Shaping a minibinder around a target tyrosine

A tyrosine on a helix of the target, a heme-degrading domain-containing protein from Eubacteriales, offers a binder an aromatic ring to lean on and a hydroxyl to hydrogen-bond with. Our starting design, a 78-residue minibinder, gathers around it. Nothing here has been assayed: structures and effects on binding are all model predictions.

Target: MSLEQENYAIVKRQEEKLLFDHFDNDDAWKLGCQLVEDAKKEGLAIAAEIWINGYMVFRYGCNGTNNYNDLWLTRKVRTVNMFHRSTLRAHYMPFVGEDDLYRDAHLDPNLYGNMGGGFPIRVKGIGCIGVLAVSGLAHTQDHQTAVNAVAKYLGIHEIEAVKEA

Starting binder: RRLPLGASDEEMEAVAREFAAAEGMTMEEVKEALDALVQQKPSDMKEFERADRLANQLMRLLPPGTDFDTVLRLLEQA

Computed backbone of the complex, before any changes:
């Protein structure tokens, strides 16, 4: 099993485990502020957005981020909204015999992105209702930063991490 | 070692040259990698991963608020 195949399985399990009982604008504020403050304490230069049903409810760009990060936040949000899956899962789909977003699904690579850092906000019994998107680090670290923030917010103490090459 | 706001074009270019050299690349090679991110013309996803890392790392060495178009322009001047 390749590293990419292992990471696909890890990401899929992360998505299945990280489910909200509810998620509103106040949750977005608390989650977003927690994420940003933790990133600042760790010296991480990230930009983050949270969207609910196509509406932006949180945005912050740490020092060190700029409009390049906006480019990728937009692509990541659009991709999660289309596929209701994390962008890192989409990245690994071809390695497990599933569609490539560009080659097989024919999506415009200027509008969509299959680099990690877009994560679905899923509510039990409803499904994906929003997106937490992170940009600024290596794309697998953008993804894991989002996962760790959601896990912490939910009080989930043990969440698998994607493996580094 | 981030350049301060108001740094000159020459100072920014020098930082970009040092960055490229540290990566074992020419300025032109760095620019070509970063252009792929904007134009979405990847040869493969590992190329995108490297380019994304280069973009984030380089921009953090330049003055606050330096936009990506400015970064691409600096790399052309090689």
């Amino acid at each position: 099993m390749s590293l990419e195949q292992e990471n696909y399985a890890i990401v899929k399990r992360q998505e299945e485990k990280l489910l909200f009982d509810h998620f509103d604008n106040d949750d977005a504020w608390k989650l977003g502020c927690q994420l940003v403050e933790d990133a600042k304490k760790e010296g991480l230069a990230i930009a983050a957005e949270i969207w609910i049903n196509g509406y932006m409810v949180f945005r912050y760009g740490c020092n060190g981020t700029n409009n390049y990060n906006d480019l990728w936040l937009t692509r990541k949000v659009r991709t999660v909204n289309m596929f209701h899956r994390s962008t890192l899962r989409a990245h690994y789909m071809p390695f497990v015999g599933e569609d490539d977003l560009y080659r097989d699904a024919h999506l415009d690579p200027n509008l969509y992105g299959n680099m990690g850092g877009g994560f679905p906000i899923r509510v039990k019994g409803i499904g994906c209702i929003g997106v937490l998107a992170v940009s600024g680090l290596a794309h697998t670290q953008d993804h894991q930063t989002a996962v760790n923030a959601v896990a912490k917010y939910l009080g989930i103490h043990e969440i698998e991490a994607v493996k580094e090459a | 070692r981030r350049l301060p706001l108001g740094a000159s074009d020459e100072e920014m270019e020098a930082v970009a040259r040092e960055f490229a050299a540290a990566e074992g690349m020419t300025m032109e090679e760095v620019k070509e990698a970063l252009d792929a991110l904007v134009q979405q013309k990847p040869s493969d996803m590992k190329e995108f991963e490297r380019a994304d890392r280069l973009a984030n790392q380089l921009m953090r060495l330049l003055p606050p608020g330096t936009d990506f178009d400015t970064v691409l322009r600096l790399l052309e001047q090689a």

The tyrosine is target Y68. Binder L37, A55, M59 and F68 rest against it, and binder D52 hydrogen-bonds to it. Each candidate makes one swap in the binder and is compared with the baseline, the best design so far.

Q57->E, in the binder's third helix, leaves predicted affinity about the same. Neither side chain keeps steady contact with the target, so the added negative charge probably has little to act on. Q57 stays.

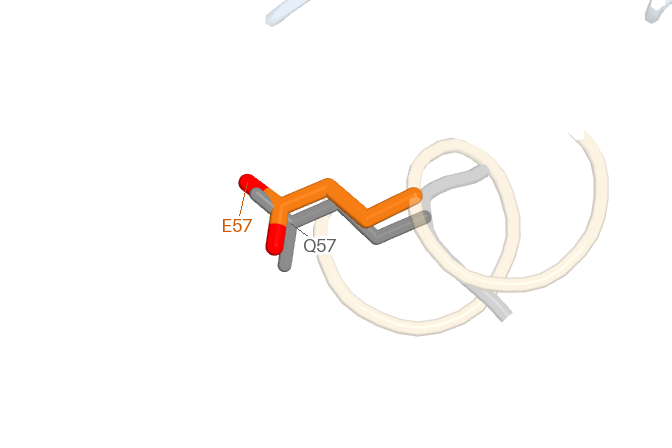
Q57->E, with the old side chain gray and the new one orange; target residues, blue in close-ups, are too distant to appear here. Each close-up shows one of several predicted models, with close polar atoms joined by dashes; the text goes by what most predictions agree on, which may be fewer bonds.

F68->L, in the fourth helix, scores below the baseline. The phenylalanine lies against target Y68 while its backbone hydrogen-bonds to target N67. Leucine may be a poor substitute for that flat ring, though the model cannot place this candidate reliably. F68 is retained.

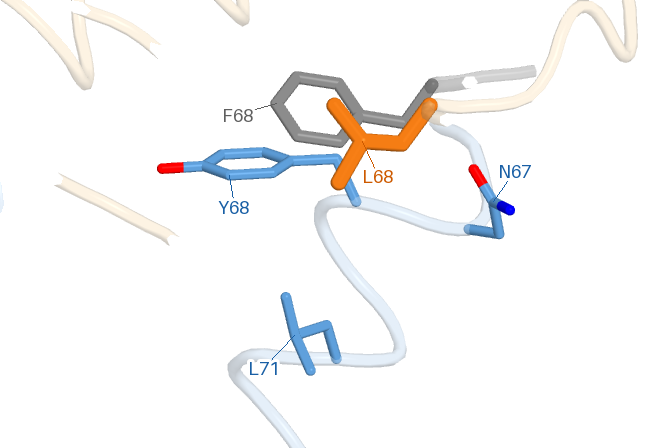
Binder F68->L beside target N67, Y68 and L71.

With the loop swap Q40->K, predicted affinity holds roughly steady. Glutamine touches target R75 and P109 and hydrogen-bonds to the P109 backbone, whereas lysine lies against target N110. Binder M45 also gains contact with target Y102, and binder R60 loses target A45. These changes may cancel out, and Q40 stays.

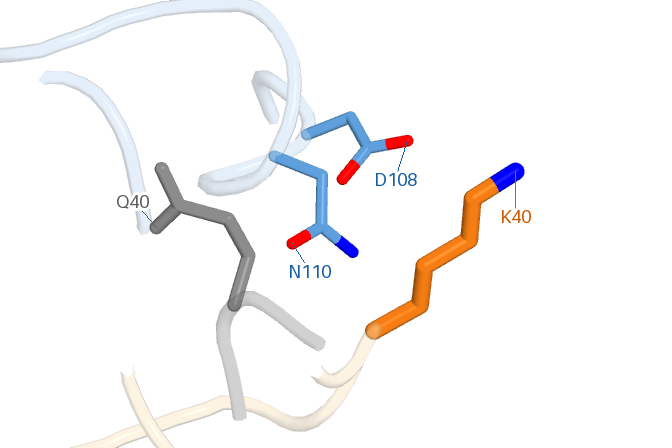
Q40->K near target D108 and N110, with the old binder laid onto the new pose.

D67->S, in the loop before the fourth helix, scores about level with the baseline. Both residues only graze target N67, suggesting that the charge contributes little here. The swap is not kept.

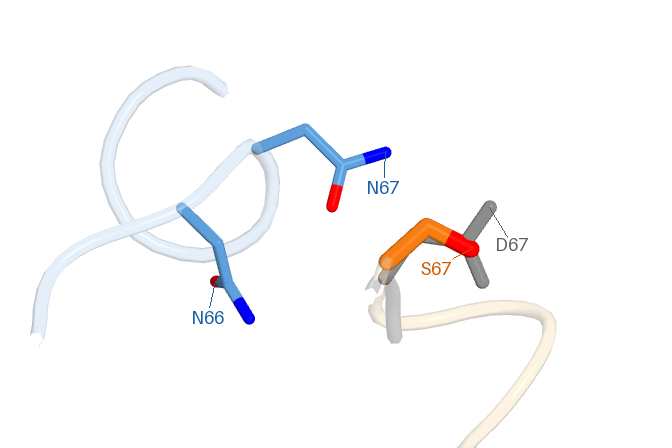
Binder D67->S alongside target N66 and N67.

Q40->L makes little difference to predicted affinity. Leucine's side chain cannot supply glutamine's hydrogen bond to the target P109 backbone, but without a dependable pose we cannot tell whether anything compensates. The baseline stands.

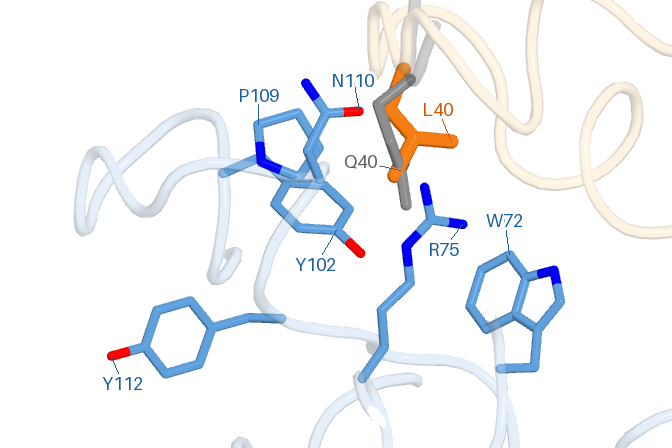
Q40->L with target W72, R75, P109 and their neighbours.

After E49->V, in the third helix, the modelled interaction is about as strong as before. Valine keeps contact with target H139 but gives up glutamate's hydrogen bonds to target H91 and H139. Elsewhere, binder P42 replaces Q40 against target P109, and binder R60 loses target G64. The histidine bonds appear dispensable, but with no gain, E49 stays.

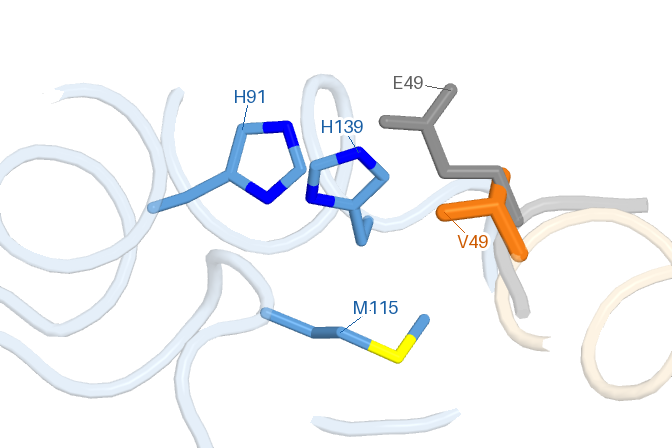
E49->V beside target H91, M115 and H139.

Predicted affinity is essentially unchanged by D67->H. The aspartate only brushes target N67, and the histidine candidate's placement is uncertain. Together with the serine result, this suggests a tolerant loop position. D67 remains.

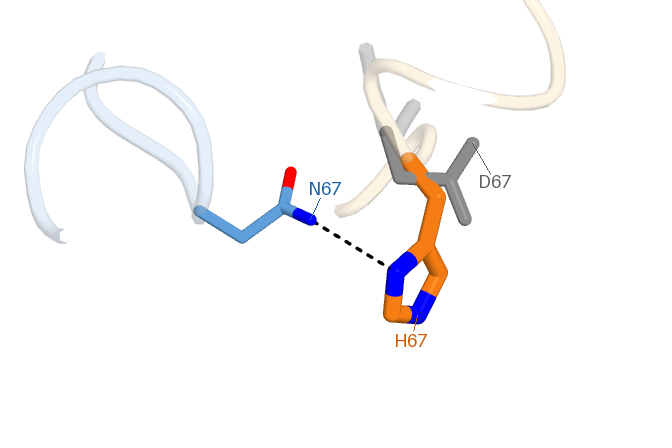
Binder D67->H next to target N67.

With M59->A, in the third helix, predicted affinity rises. Methionine rests against target N66 and Y68, while alanine only skims G64 and N66. However, binder D52 now presses against target Y68 as well as hydrogen-bonding to it. Removing a long, flexible side chain may let the helix settle better around the tyrosine. This candidate becomes the baseline.

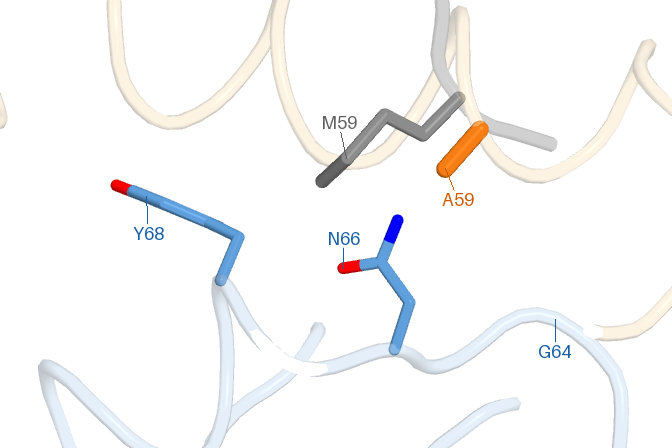
M59->A with target G64, N66 and Y68.

The modelled interaction gets weaker with F68->M. Methionine preserves both the backbone bond to target N67 and the contact with target Y68. Farther away, binder L37 loses its backbone bond to target R75, and binder D52 loses its packing against target Y68 and M115. Since leucine also falls short, the aromatic ring may help seat the binder in a way that greasiness alone cannot. F68 stays.

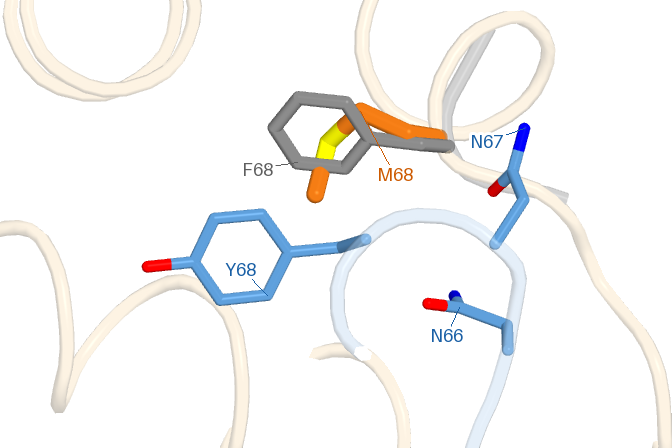
Binder F68->M beside target N66, N67 and Y68.

A55->F, in the third helix, scores far below the baseline. Alanine's methyl group sits directly against target Y68, probably leaving no room for a benzyl side chain. No trustworthy pose emerges to confirm a clash, and the swap is dropped.

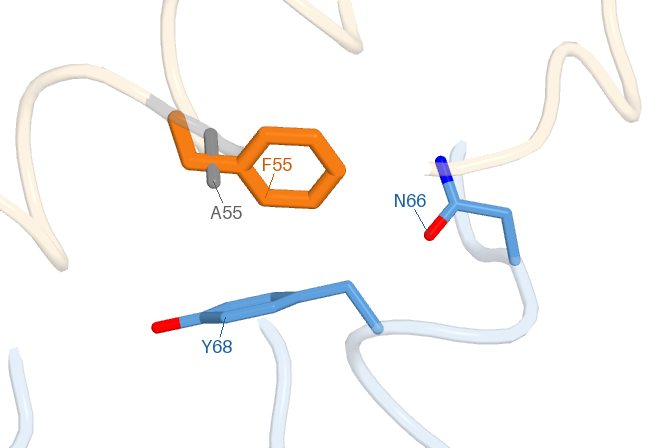
A55->F near target N66 and Y68.

R2->V, in the binder's N-terminal loop, leaves predicted affinity about where it is. Arginine makes glancing contact with target N63 and G64, and valine has no lasting contact. Binder D52 also loses its packing against target M115, at no apparent cost. The position looks peripheral, and R2 is kept.

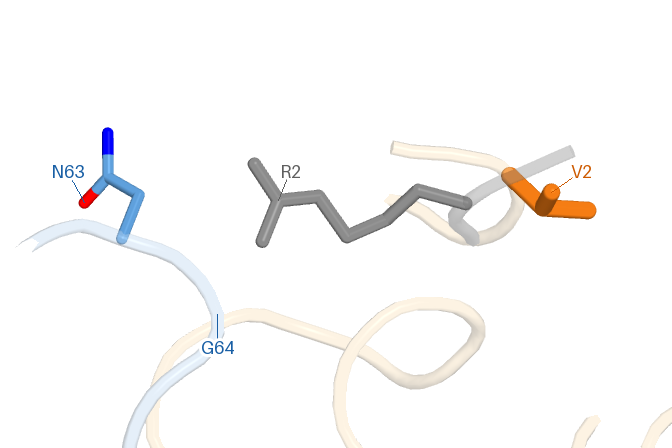
R2->V with target N63 and G64.

Predicted affinity falls sharply with D52->R, in the third helix. The baseline aspartate hydrogen-bonds to target Y68 and nestles against that residue and M115. Arginine is much longer and reverses the charge, either of which could disrupt the fit, but its pose is unresolved. D52 stays.

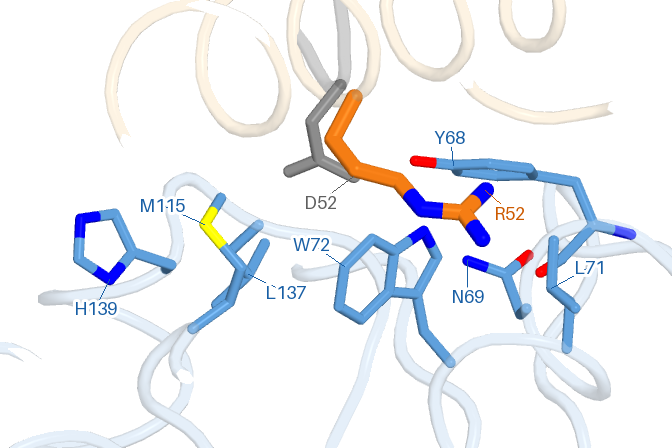
D52->R, laid onto the earlier design's pose, among target residues including Y68, W72 and M115.

For D52->H, predicted affinity is lower than the baseline's. Histidine can form hydrogen bonds, but its ring may not reproduce aspartate's geometry at target Y68. The model settles on no clear arrangement, and the swap is set aside.

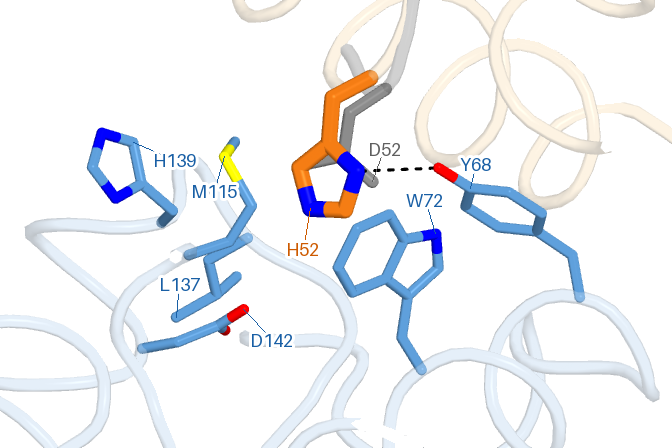
D52->H with target Y68, W72, M115, H139 and nearby residues.

D52->Y makes the modelled interaction much weaker, and again there is no reliable pose. Arginine and tyrosine both cost more than the smaller histidine, consistent with limited room where aspartate meets target Y68 and M115. All of them also remove the negative charge, so size and charge cannot be separated. The baseline keeps D52.

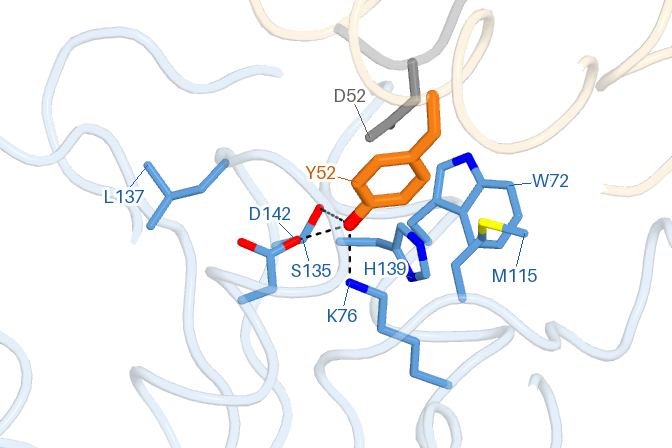
D52->Y among target residues including W72, K76, M115 and H139.

With A55->E, predicted affinity is far lower. Glutamate brings bulk and charge to the spot where alanine meets target Y68. The candidate cannot be placed with confidence, but because neutral phenylalanine also fares badly, crowding is the simplest shared explanation. A55 remains.

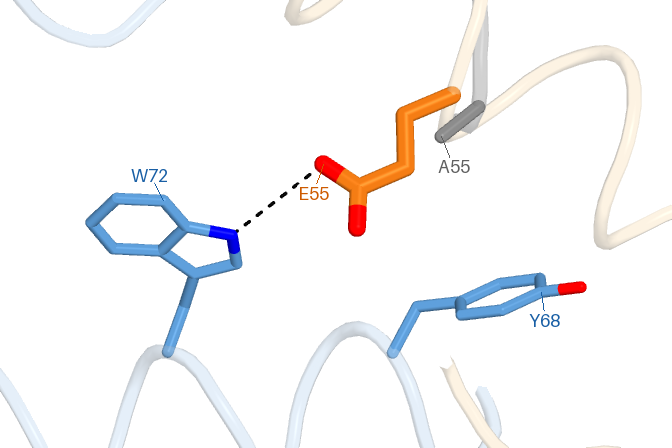
A55->E beside target Y68 and W72.

L37->Q, in the second helix, scores far above the baseline. Leucine leans on target Y68, and its backbone hydrogen-bonds to target R75. Glutamine gives up the R75 bond, keeps the tyrosine contact and adds a hydrogen bond to Y68, plausibly because its amide suits the hydroxyl.

The changes spread across the interface. Binder V38 gains contact with target L71, and binder M45 with target H139. Meanwhile binder E49 loses its hold on H139, and binder D52 stops packing against Y68 but keeps its hydrogen bond. The gain may reflect both the new bond and this resettling. The swap is carried forward.

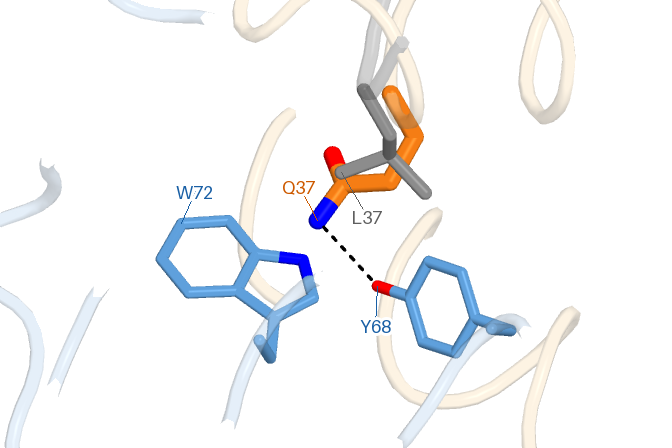
L37->Q with target Y68 and W72.

The best design overall is L37->Q/M59->A. Its predicted affinity is far higher than that of the start, and its interface is modelled with confidence.

Final binder: RRLPLGASDEEMEAVAREFAAAEGMTMEEVKEALDAQVQQKPSDMKEFERADRLANQLARLLPPGTDFDTVLRLLEQA

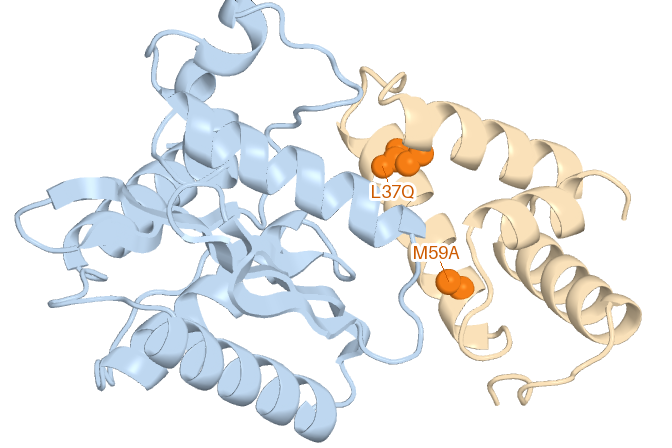
The whole final complex, with the target pale blue, the binder pale orange and the changed side chains, Q37 and A59, as orange spheres.

The predictions favor a binder that fits closely around target Y68 without crowding it. That means glutamine at binder position 37 and a compact aspartate at 52 as hydrogen-bond partners, small alanines at 55 and 59, and an aromatic phenylalanine at 68.

Around that centre, the backbones of binder T66, F68 and V38 hydrogen-bond to target N66, N67 and R75, respectively. Binder F48 gives target W72 and M115 a hydrophobic partner, and binder M45 lies against target H91, M115 and H139. Binder N56 bonds to target N69 and, like binder R60, to the target G136 backbone. Apart from F68, these positions are never swapped, so their preferences are only suggested by the structure. Binder positions 2, 40, 49, 57 and 67 tolerate the replacements tried, even though Q40 is well connected.

What the predictions disfavor is a large side chain at 55, a bulkier, non-acidic one at 52, and leucine or methionine in place of the ring at 68. Next to this tyrosine, they reward a well-placed polar group and room to settle more than added hydrophobic bulk.